# Designing a minibinder for phosphoribosyl-ATP pyrophosphatase

The target was phosphoribosyl-ATP pyrophosphatase from Methanomicrobiales.

Target sequence: MTDAKVFDELWQVICERAASESLEKSYVRHLLFHEKGIDKSLEKVGEEAVEFILAAKNGVSEKTVGEAADLIFHMMVALKAADVDFDLVEEELAVRRAGMHLHD

Starting binder: SRREYLKQILNLLKEFIADLARLAKIDPSYKELLEKFEKLQEKVYRKYKEGASEKEFKEILKEFKKLEDDFYDATKGLEFFNQ

Every structure and every effect on binding described here was computed, not measured.

## The binder's C-terminal loop and helix 3

The first variant, E68A/G77I/N82D, weakened predicted affinity. The binder's Glu68, in helix 3, had only grazed target His30, while its loop residues Gly77 and Asn82 had grazed target Tyr27 and Arg17. The variant could not be placed reliably, which the loss of such light contacts does not explain. The starting design remained the running best.

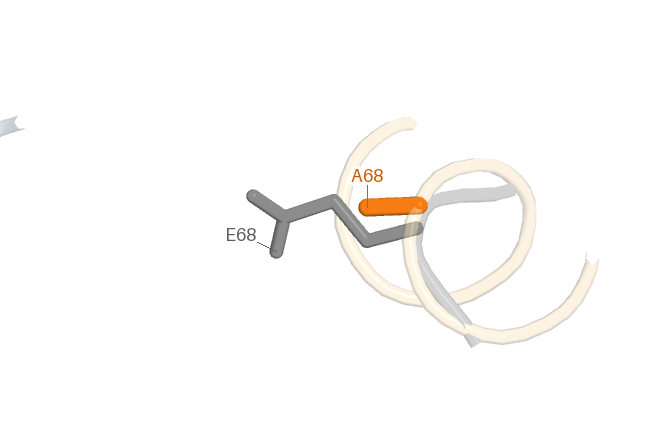
E68A overlaid on the starting pose, with no target residue near enough to draw; close-ups show old side chains in gray, new ones in orange and target residues in blue. The close-ups each come from a single predicted structure, whose polar contacts are dashed; the description keeps to bonds found in a majority of the models.

Predicted binding after G77L/F80E was far weaker, with no dependable pose. The binder's Phe80 had rested against target Phe73, and glutamate put a charge in place of that nonpolar ring. Leucine may also have restricted the loop where glycine had left it flexible. Either edit could have been responsible.

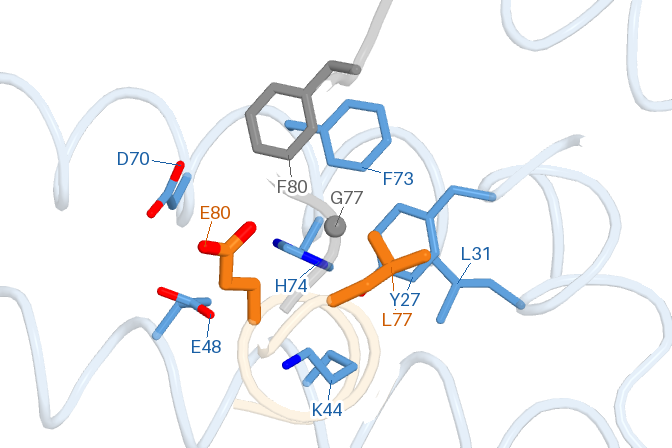
G77L/F80E overlaid on the starting pose, with target residues including Tyr27, Asp70, Phe73 and His74.

With F71L/Y72E, computed affinity fell sharply relative to the running best. In helix 3, Phe71 had lain against target Lys25, while Tyr72 had touched target Ser26, Tyr27 and His30 and hydrogen-bonded to the Ser26 backbone. Removing both rings probably stripped away too much contact surface, and the binding position became uncertain.

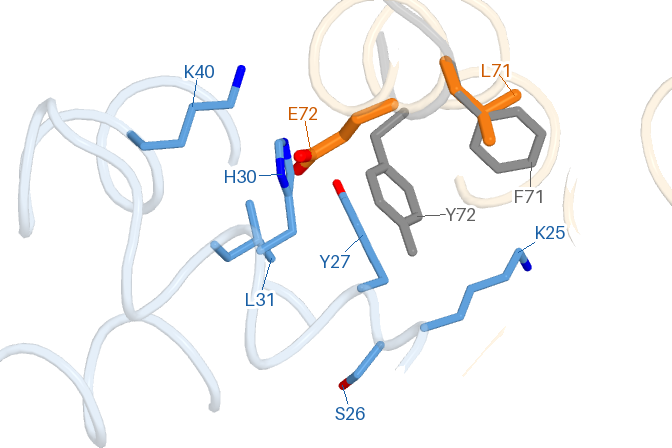
F71L/Y72E overlaid on the starting pose, with target residues including Lys25, Ser26, Tyr27 and His30.

The predicted effect of E79Y was positive, making this variant the running best. Glu79, in the binder's loop, had held no steady contact, and tyrosine only brushed target Lys25 and Tyr27. The gains lay elsewhere: binder Asp69 formed a salt bridge with target Lys40, binder Phe80 reached target Tyr27, and the backbone of binder Phe81 hydrogen-bonded to target Arg17. Tyrosine may therefore have helped by settling the loop.

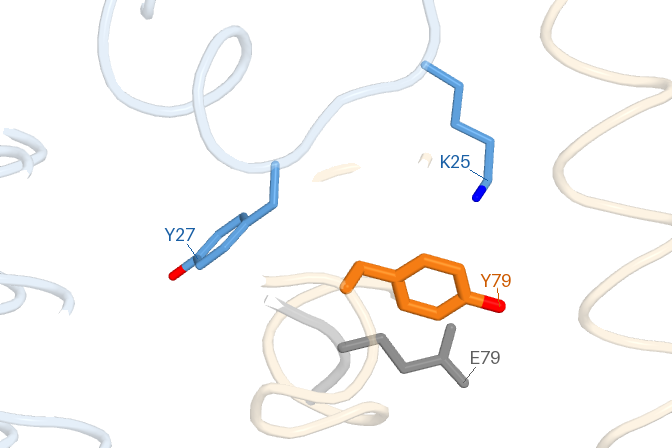
E79Y beside target Lys25 and Tyr27.

## Helices 1 and 3 along the target's Leu23–His34 stretch

The F16I/Y72I variant's modelled engagement with the target faded greatly, leaving no trustworthy pose. Phe16, in helix 1, had pressed against target Lys25, and binder Tyr72 had covered target Tyr27 and His30 while bonding to the Ser26 backbone. Isoleucine is hydrophobic too, but its short, branched shape may have been a poor substitute for a flat ring at either site.

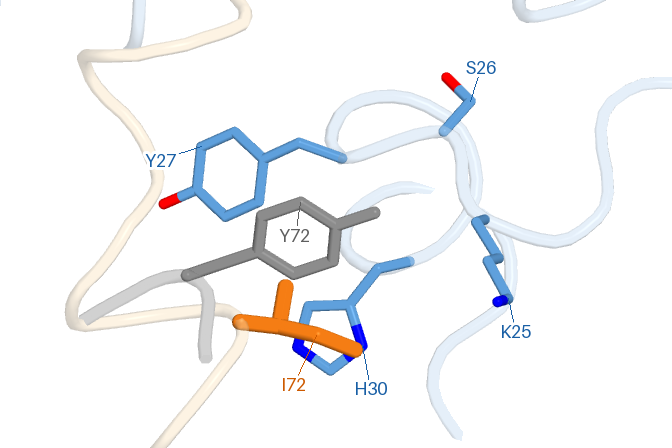
Y72I with target Lys25, Ser26, Tyr27 and His30.

E15Y/D69Y greatly weakened predicted affinity. Binder Glu15 had lain against target Lys25, and binder Asp69 had hydrogen-bonded to target His30 and His34 besides pairing with Lys40. No credible complex emerged. Two acids facing lysines had become bulky neutral rings, so lost charge complementarity was a plausible cause.

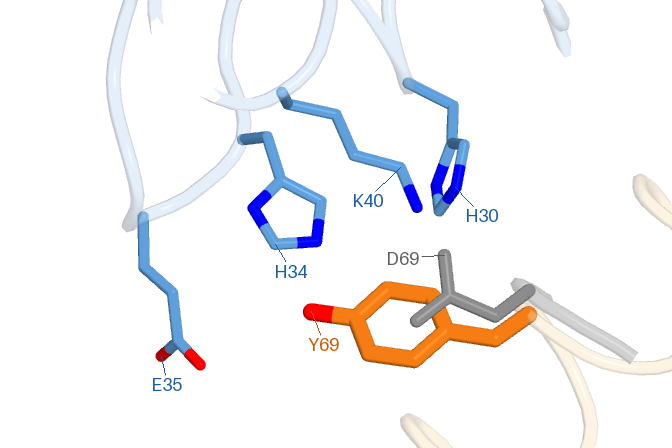
D69Y with target His30, His34, Glu35 and Lys40.

Computed binding after F16W was far weaker, and the binder's placement was unresolved. This edit stood alone, so the loss could be assigned to position 16. Phenylalanine had fitted against target Lys25, and the larger tryptophan may have crowded that lysine or the binder's own helices.

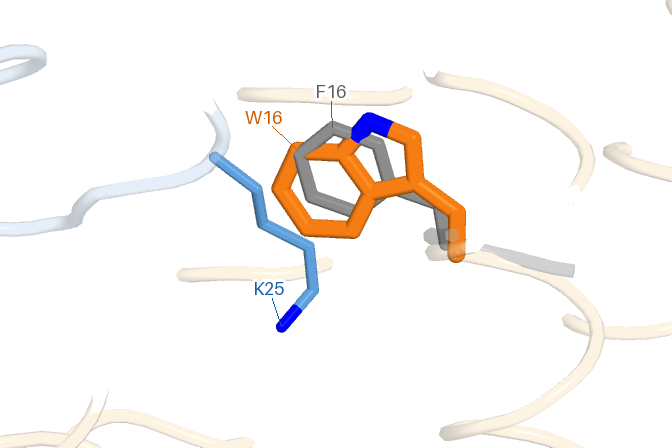
F16W beside target Lys25.

For L12H/E68K, predicted affinity dropped far below the running best, without a reliable pose. Leu12, in helix 1, had nestled against target Leu23, Glu24 and Lys25, where a polar histidine might fit poorly. The other edit reversed the charge of binder Glu68, which had skimmed target His30. Their shares of the loss could not be separated.

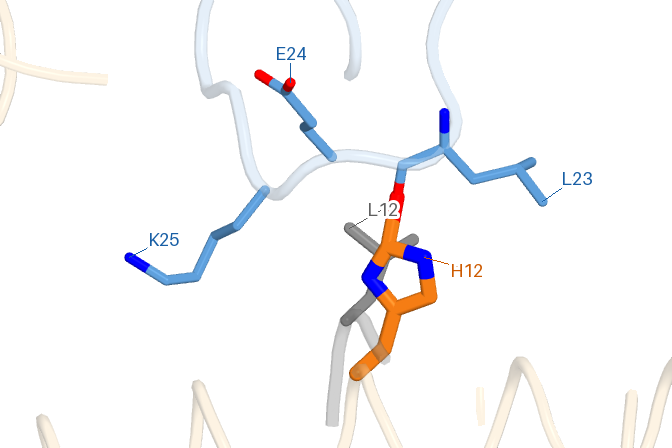
L12H with target Leu23, Glu24 and Lys25.

The modelled effect of F71L/Y79L was strongly negative, and the complex was again uncertain. Binder Phe71 had leaned on target Lys25, and binder Tyr79 had lightly touched target Lys25 and Tyr27. Aromatic faces can cradle a lysine's long side chain, which leucines may have done less well. F71L had now appeared in two large losses, though never alone.

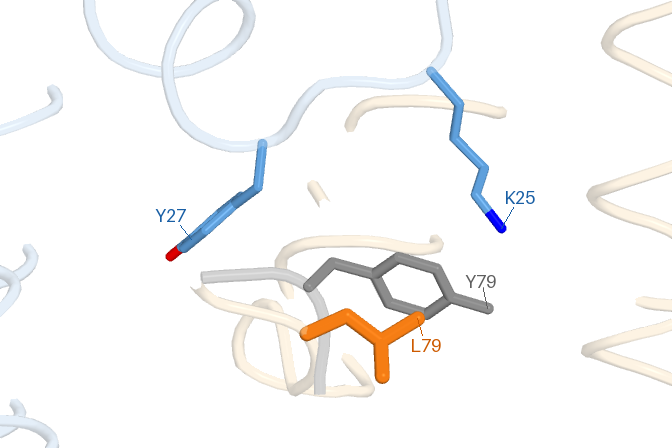
Y79L beside target Lys25 and Tyr27.

## The binder's loop near target Phe73 and Arg17

The F80L variant's predicted engagement with the target faded. Binder Phe80 had spanned target Tyr27, Asp70, Phe73 and His74, and leucine kept the first three but missed His74. The binder also lost Asp69's salt bridge to target Lys40 and the backbone hydrogen bonds from Phe81 to target Arg17 and Gln83 to target Lys25. A ring here apparently helped seat more than its immediate neighbours.

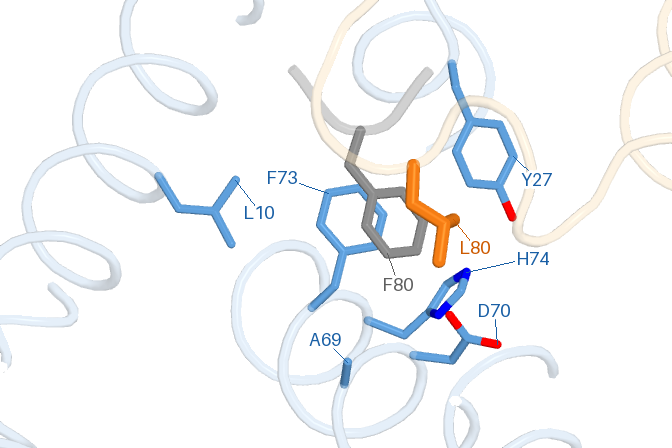
F80L with target residues including Tyr27, Asp70, Phe73 and His74.

L12F/F80W weakened computed affinity. Binder Phe12 touched the same three target residues as leucine had, while Trp80 traded target His74 for Ala69. Binder Glu15, Glu68 and Tyr72 gained hydrogen bonds, but binder Tyr5 and Gln8 left target Leu23, and Asp69 lost its bond to target His34. The larger side chains may have shifted the binder, and the new bonds did not compensate.

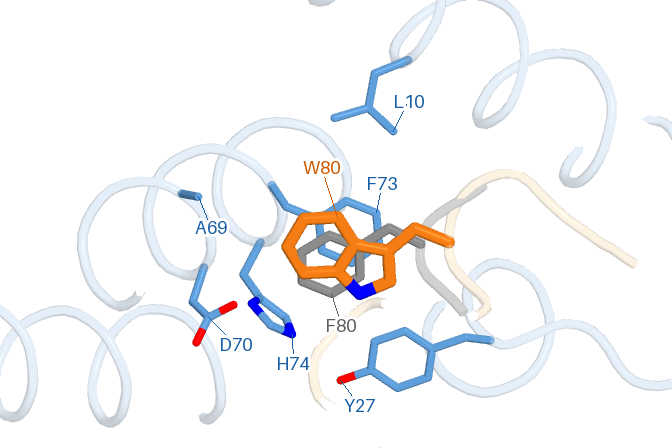
F80W with target residues including Tyr27, Ala69, Phe73 and His74.

Predicted binding after L12V/F80Y/Q83N was stronger, and all three edits entered the running best. Binder Val12 preserved leucine's contacts. Tyr80 kept all four of phenylalanine's partners and added a hydrogen bond to target Asp70. At the binder's terminus, Asn83 hydrogen-bonded to target Arg17, which glutamine had merely touched, made a further bond to the target's Lys25 backbone and reached Ser26. Binder Tyr72 also gained a bond to the target's Tyr27 backbone. Adding polar bonds while keeping the packing probably helped, though no edit was isolated.

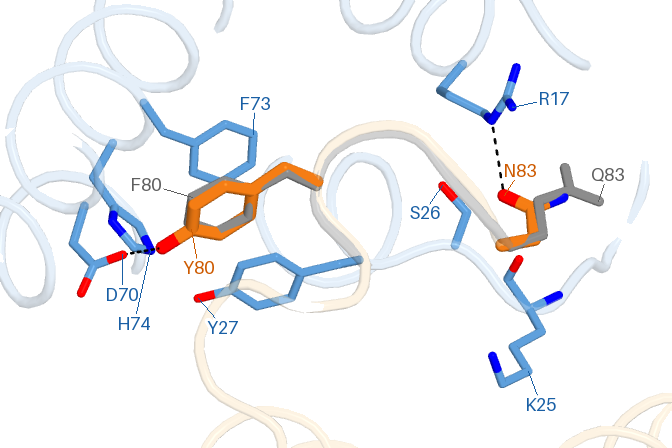
F80Y/Q83N with target residues including Arg17, Lys25, Asp70 and His74.

With D19G/N83Y, modelled affinity was lowered greatly and no convincing pose remained. Glycine removed the salt bridge from binder Asp19 to target Lys25 and may have loosened helix 1. Tyrosine replaced the compact amide of binder Asn83, which had bonded to target Arg17 and the Lys25 backbone. Either edit could have undermined the hold on that lysine.

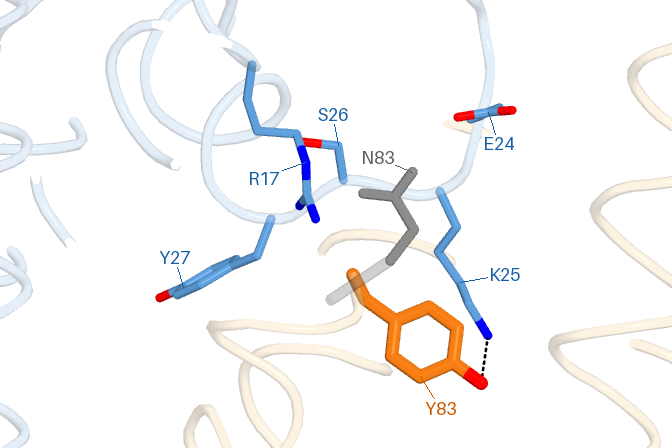
N83Y with target Arg17, Glu24, Lys25, Ser26 and Tyr27.

## Helix 3 around target His30

The predicted effect of D69Y alone was negative. Binder Asp69 had hydrogen-bonded to target His30 and paired with Lys40, whereas tyrosine simply rested on His30. Binder Lys76 also lost contact with target Asp70. Extra bulk seemed a poor exchange for a well-placed negative charge.

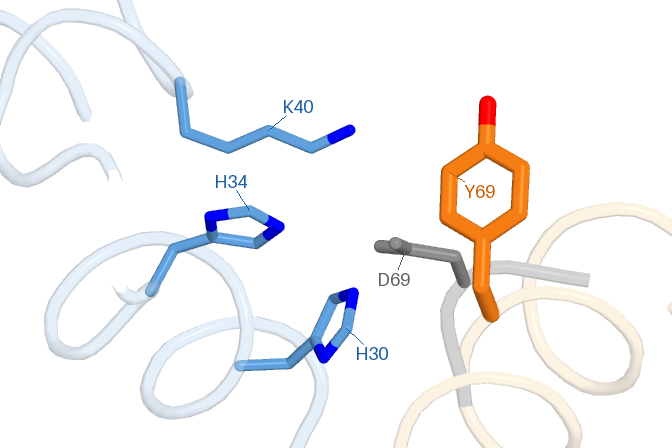
D69Y with target His30, His34 and Lys40.

The K65Q/Y72F variant's computed engagement with the target intensified, so it became the running best. Binder Lys65 had hardly touched target His30, while glutamine settled against target His34 and Glu35. Phe72 gave up tyrosine's bonds to the target's Ser26 and Tyr27 backbone but lay against both residues and His30. Binder Glu68 closed on target His30, although Asn83 lost Ser26 and one bond to Lys25. The hydroxyl at position 72 was thus dispensable here, even if the gain could not be assigned to one edit.

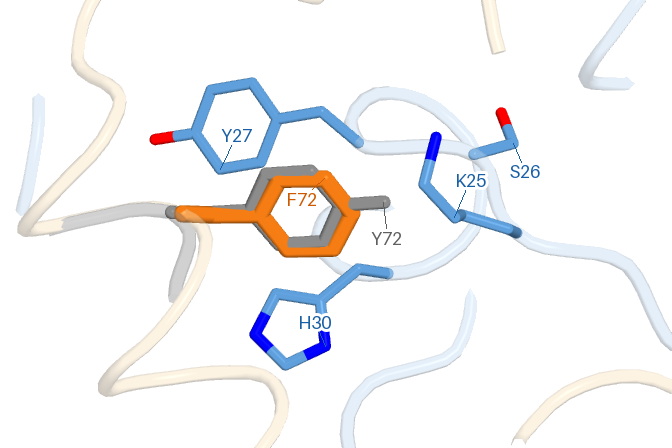
Y72F with target Lys25, Ser26, Tyr27 and His30.

F72L greatly weakened predicted affinity, leaving the binding position in doubt. Binder Phe72 had covered target Ser26, Tyr27 and His30, and leucine offered a smaller surface with no ring. This single edit agreed with the earlier glutamate and isoleucine variants in suggesting that the site needed an aromatic face.

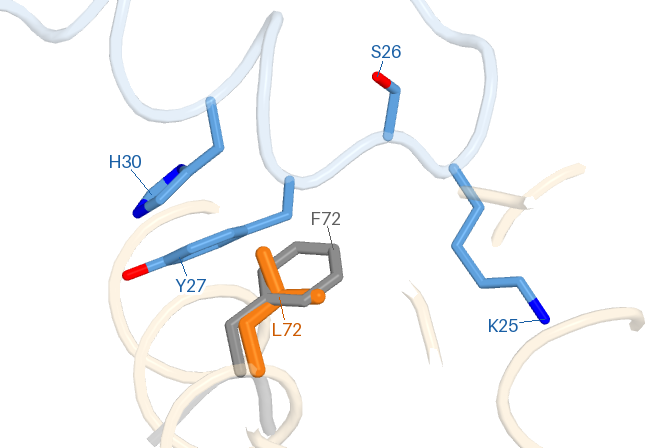
F72L with target Lys25, Ser26, Tyr27 and His30.

## The binder's acids facing target Lys25 and His30

Modelled binding after E15D/E68Q was stronger, and both edits were carried forward. Binder Glu15 had only lain against target Lys25, but the shorter aspartate also formed a salt bridge, joining binder Asp19 on that lysine. Gln68 kept the contact with target His30. Elsewhere, binder Gln65 gained a hydrogen bond to target Glu35, and Asn83 regained target Ser26. The new bridge was a plausible contributor, though untested alone.

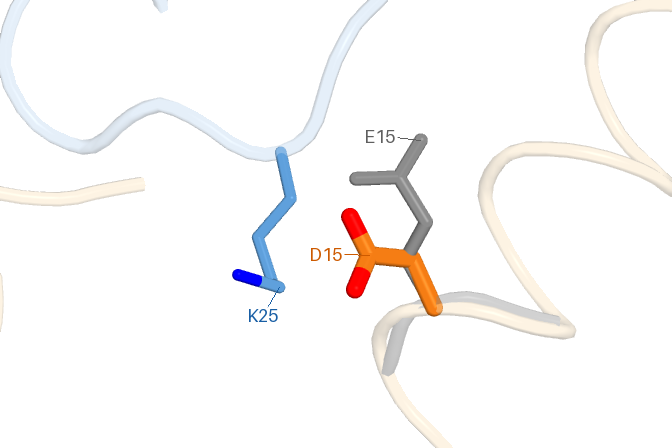
E15D beside target Lys25.

Relative to the running best, D15N/D19E lowered predicted affinity. Both salt bridges to target Lys25 disappeared: the neutral binder Asn15 scarcely touched it, and Glu19 made no steady target contact. Since glutamate kept the charge at position 19, side-chain length appeared to matter as well.

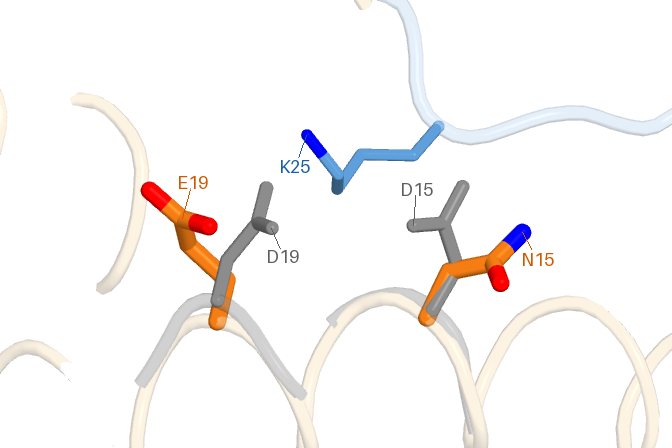
D15N/D19E beside target Lys25.

The computed effect of F16W/D69T was strongly negative, with no reliable pose. Tryptophan again replaced binder Phe16 against target Lys25. Threonine removed the carboxylate through which binder Asp69 had engaged target His30, His34 and Lys40. F16W alone had already caused a large loss, so this variant revealed little about threonine.

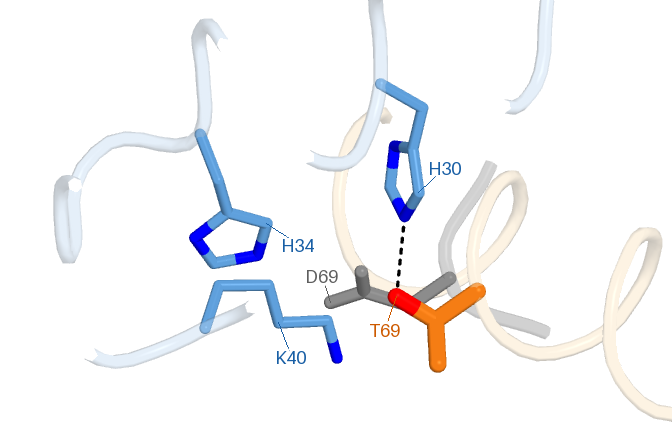
D69T with target His30, His34 and Lys40.

## What the target wants from a binder

The best design carried L12V/E15D/K65Q/E68Q/Y72F/E79Y/F80Y/Q83N. It was predicted to bind far better than the start, with a confidently modelled interface.

Final binder: SRREYLKQILNVLKDFIADLARLAKIDPSYKELLEKFEKLQEKVYRKYKEGASEKEFKEILKEFQKLQDDFFDATKGLYYFNN

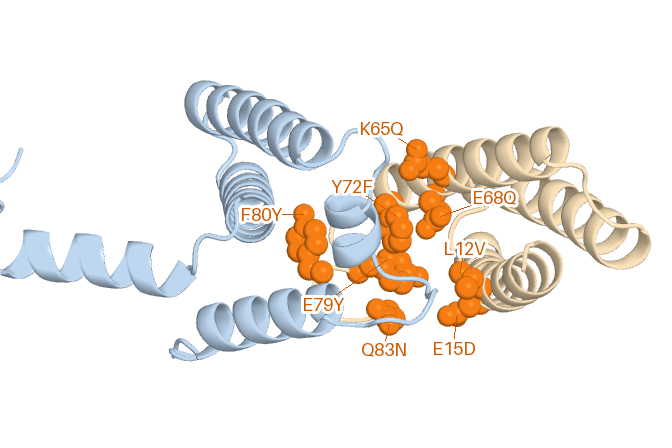
The final complex, with the target in pale blue, the binder in pale orange and side chains that differ from the start as orange spheres.

The predictions favored surrounding target Lys25 with short acids at binder positions 15 and 19 and phenylalanines at 16 and 71, with a modest aliphatic residue at 12. Along helix 3, they favored an aromatic ring at 72 against target Tyr27 and His30, and aspartate at 69 for target His30, His34 and Lys40. Glutamines fitted at 65 and 68. The unedited binder Asp73 and Lys76 added salt bridges to target Lys44 and Glu67.

In the binder's loop, the predictions favored tyrosine at 79, tyrosine at 80 to cover target Phe73 and bond to Asp70, and a small amide at 83 for target Arg17. Binder Phe81, never varied, covered target Val6, Glu9 and Leu10.

The clearest things to avoid, each predicted from a single edit, were tryptophan at 16, tyrosine at 69 and leucine at 72 or 80. Combined edits also cautioned against disturbing the aspartates at 15 and 19 or enlarging 12 and 83. Overall, the predictions favored rings of the proper size, supported by short, well-placed polar side chains.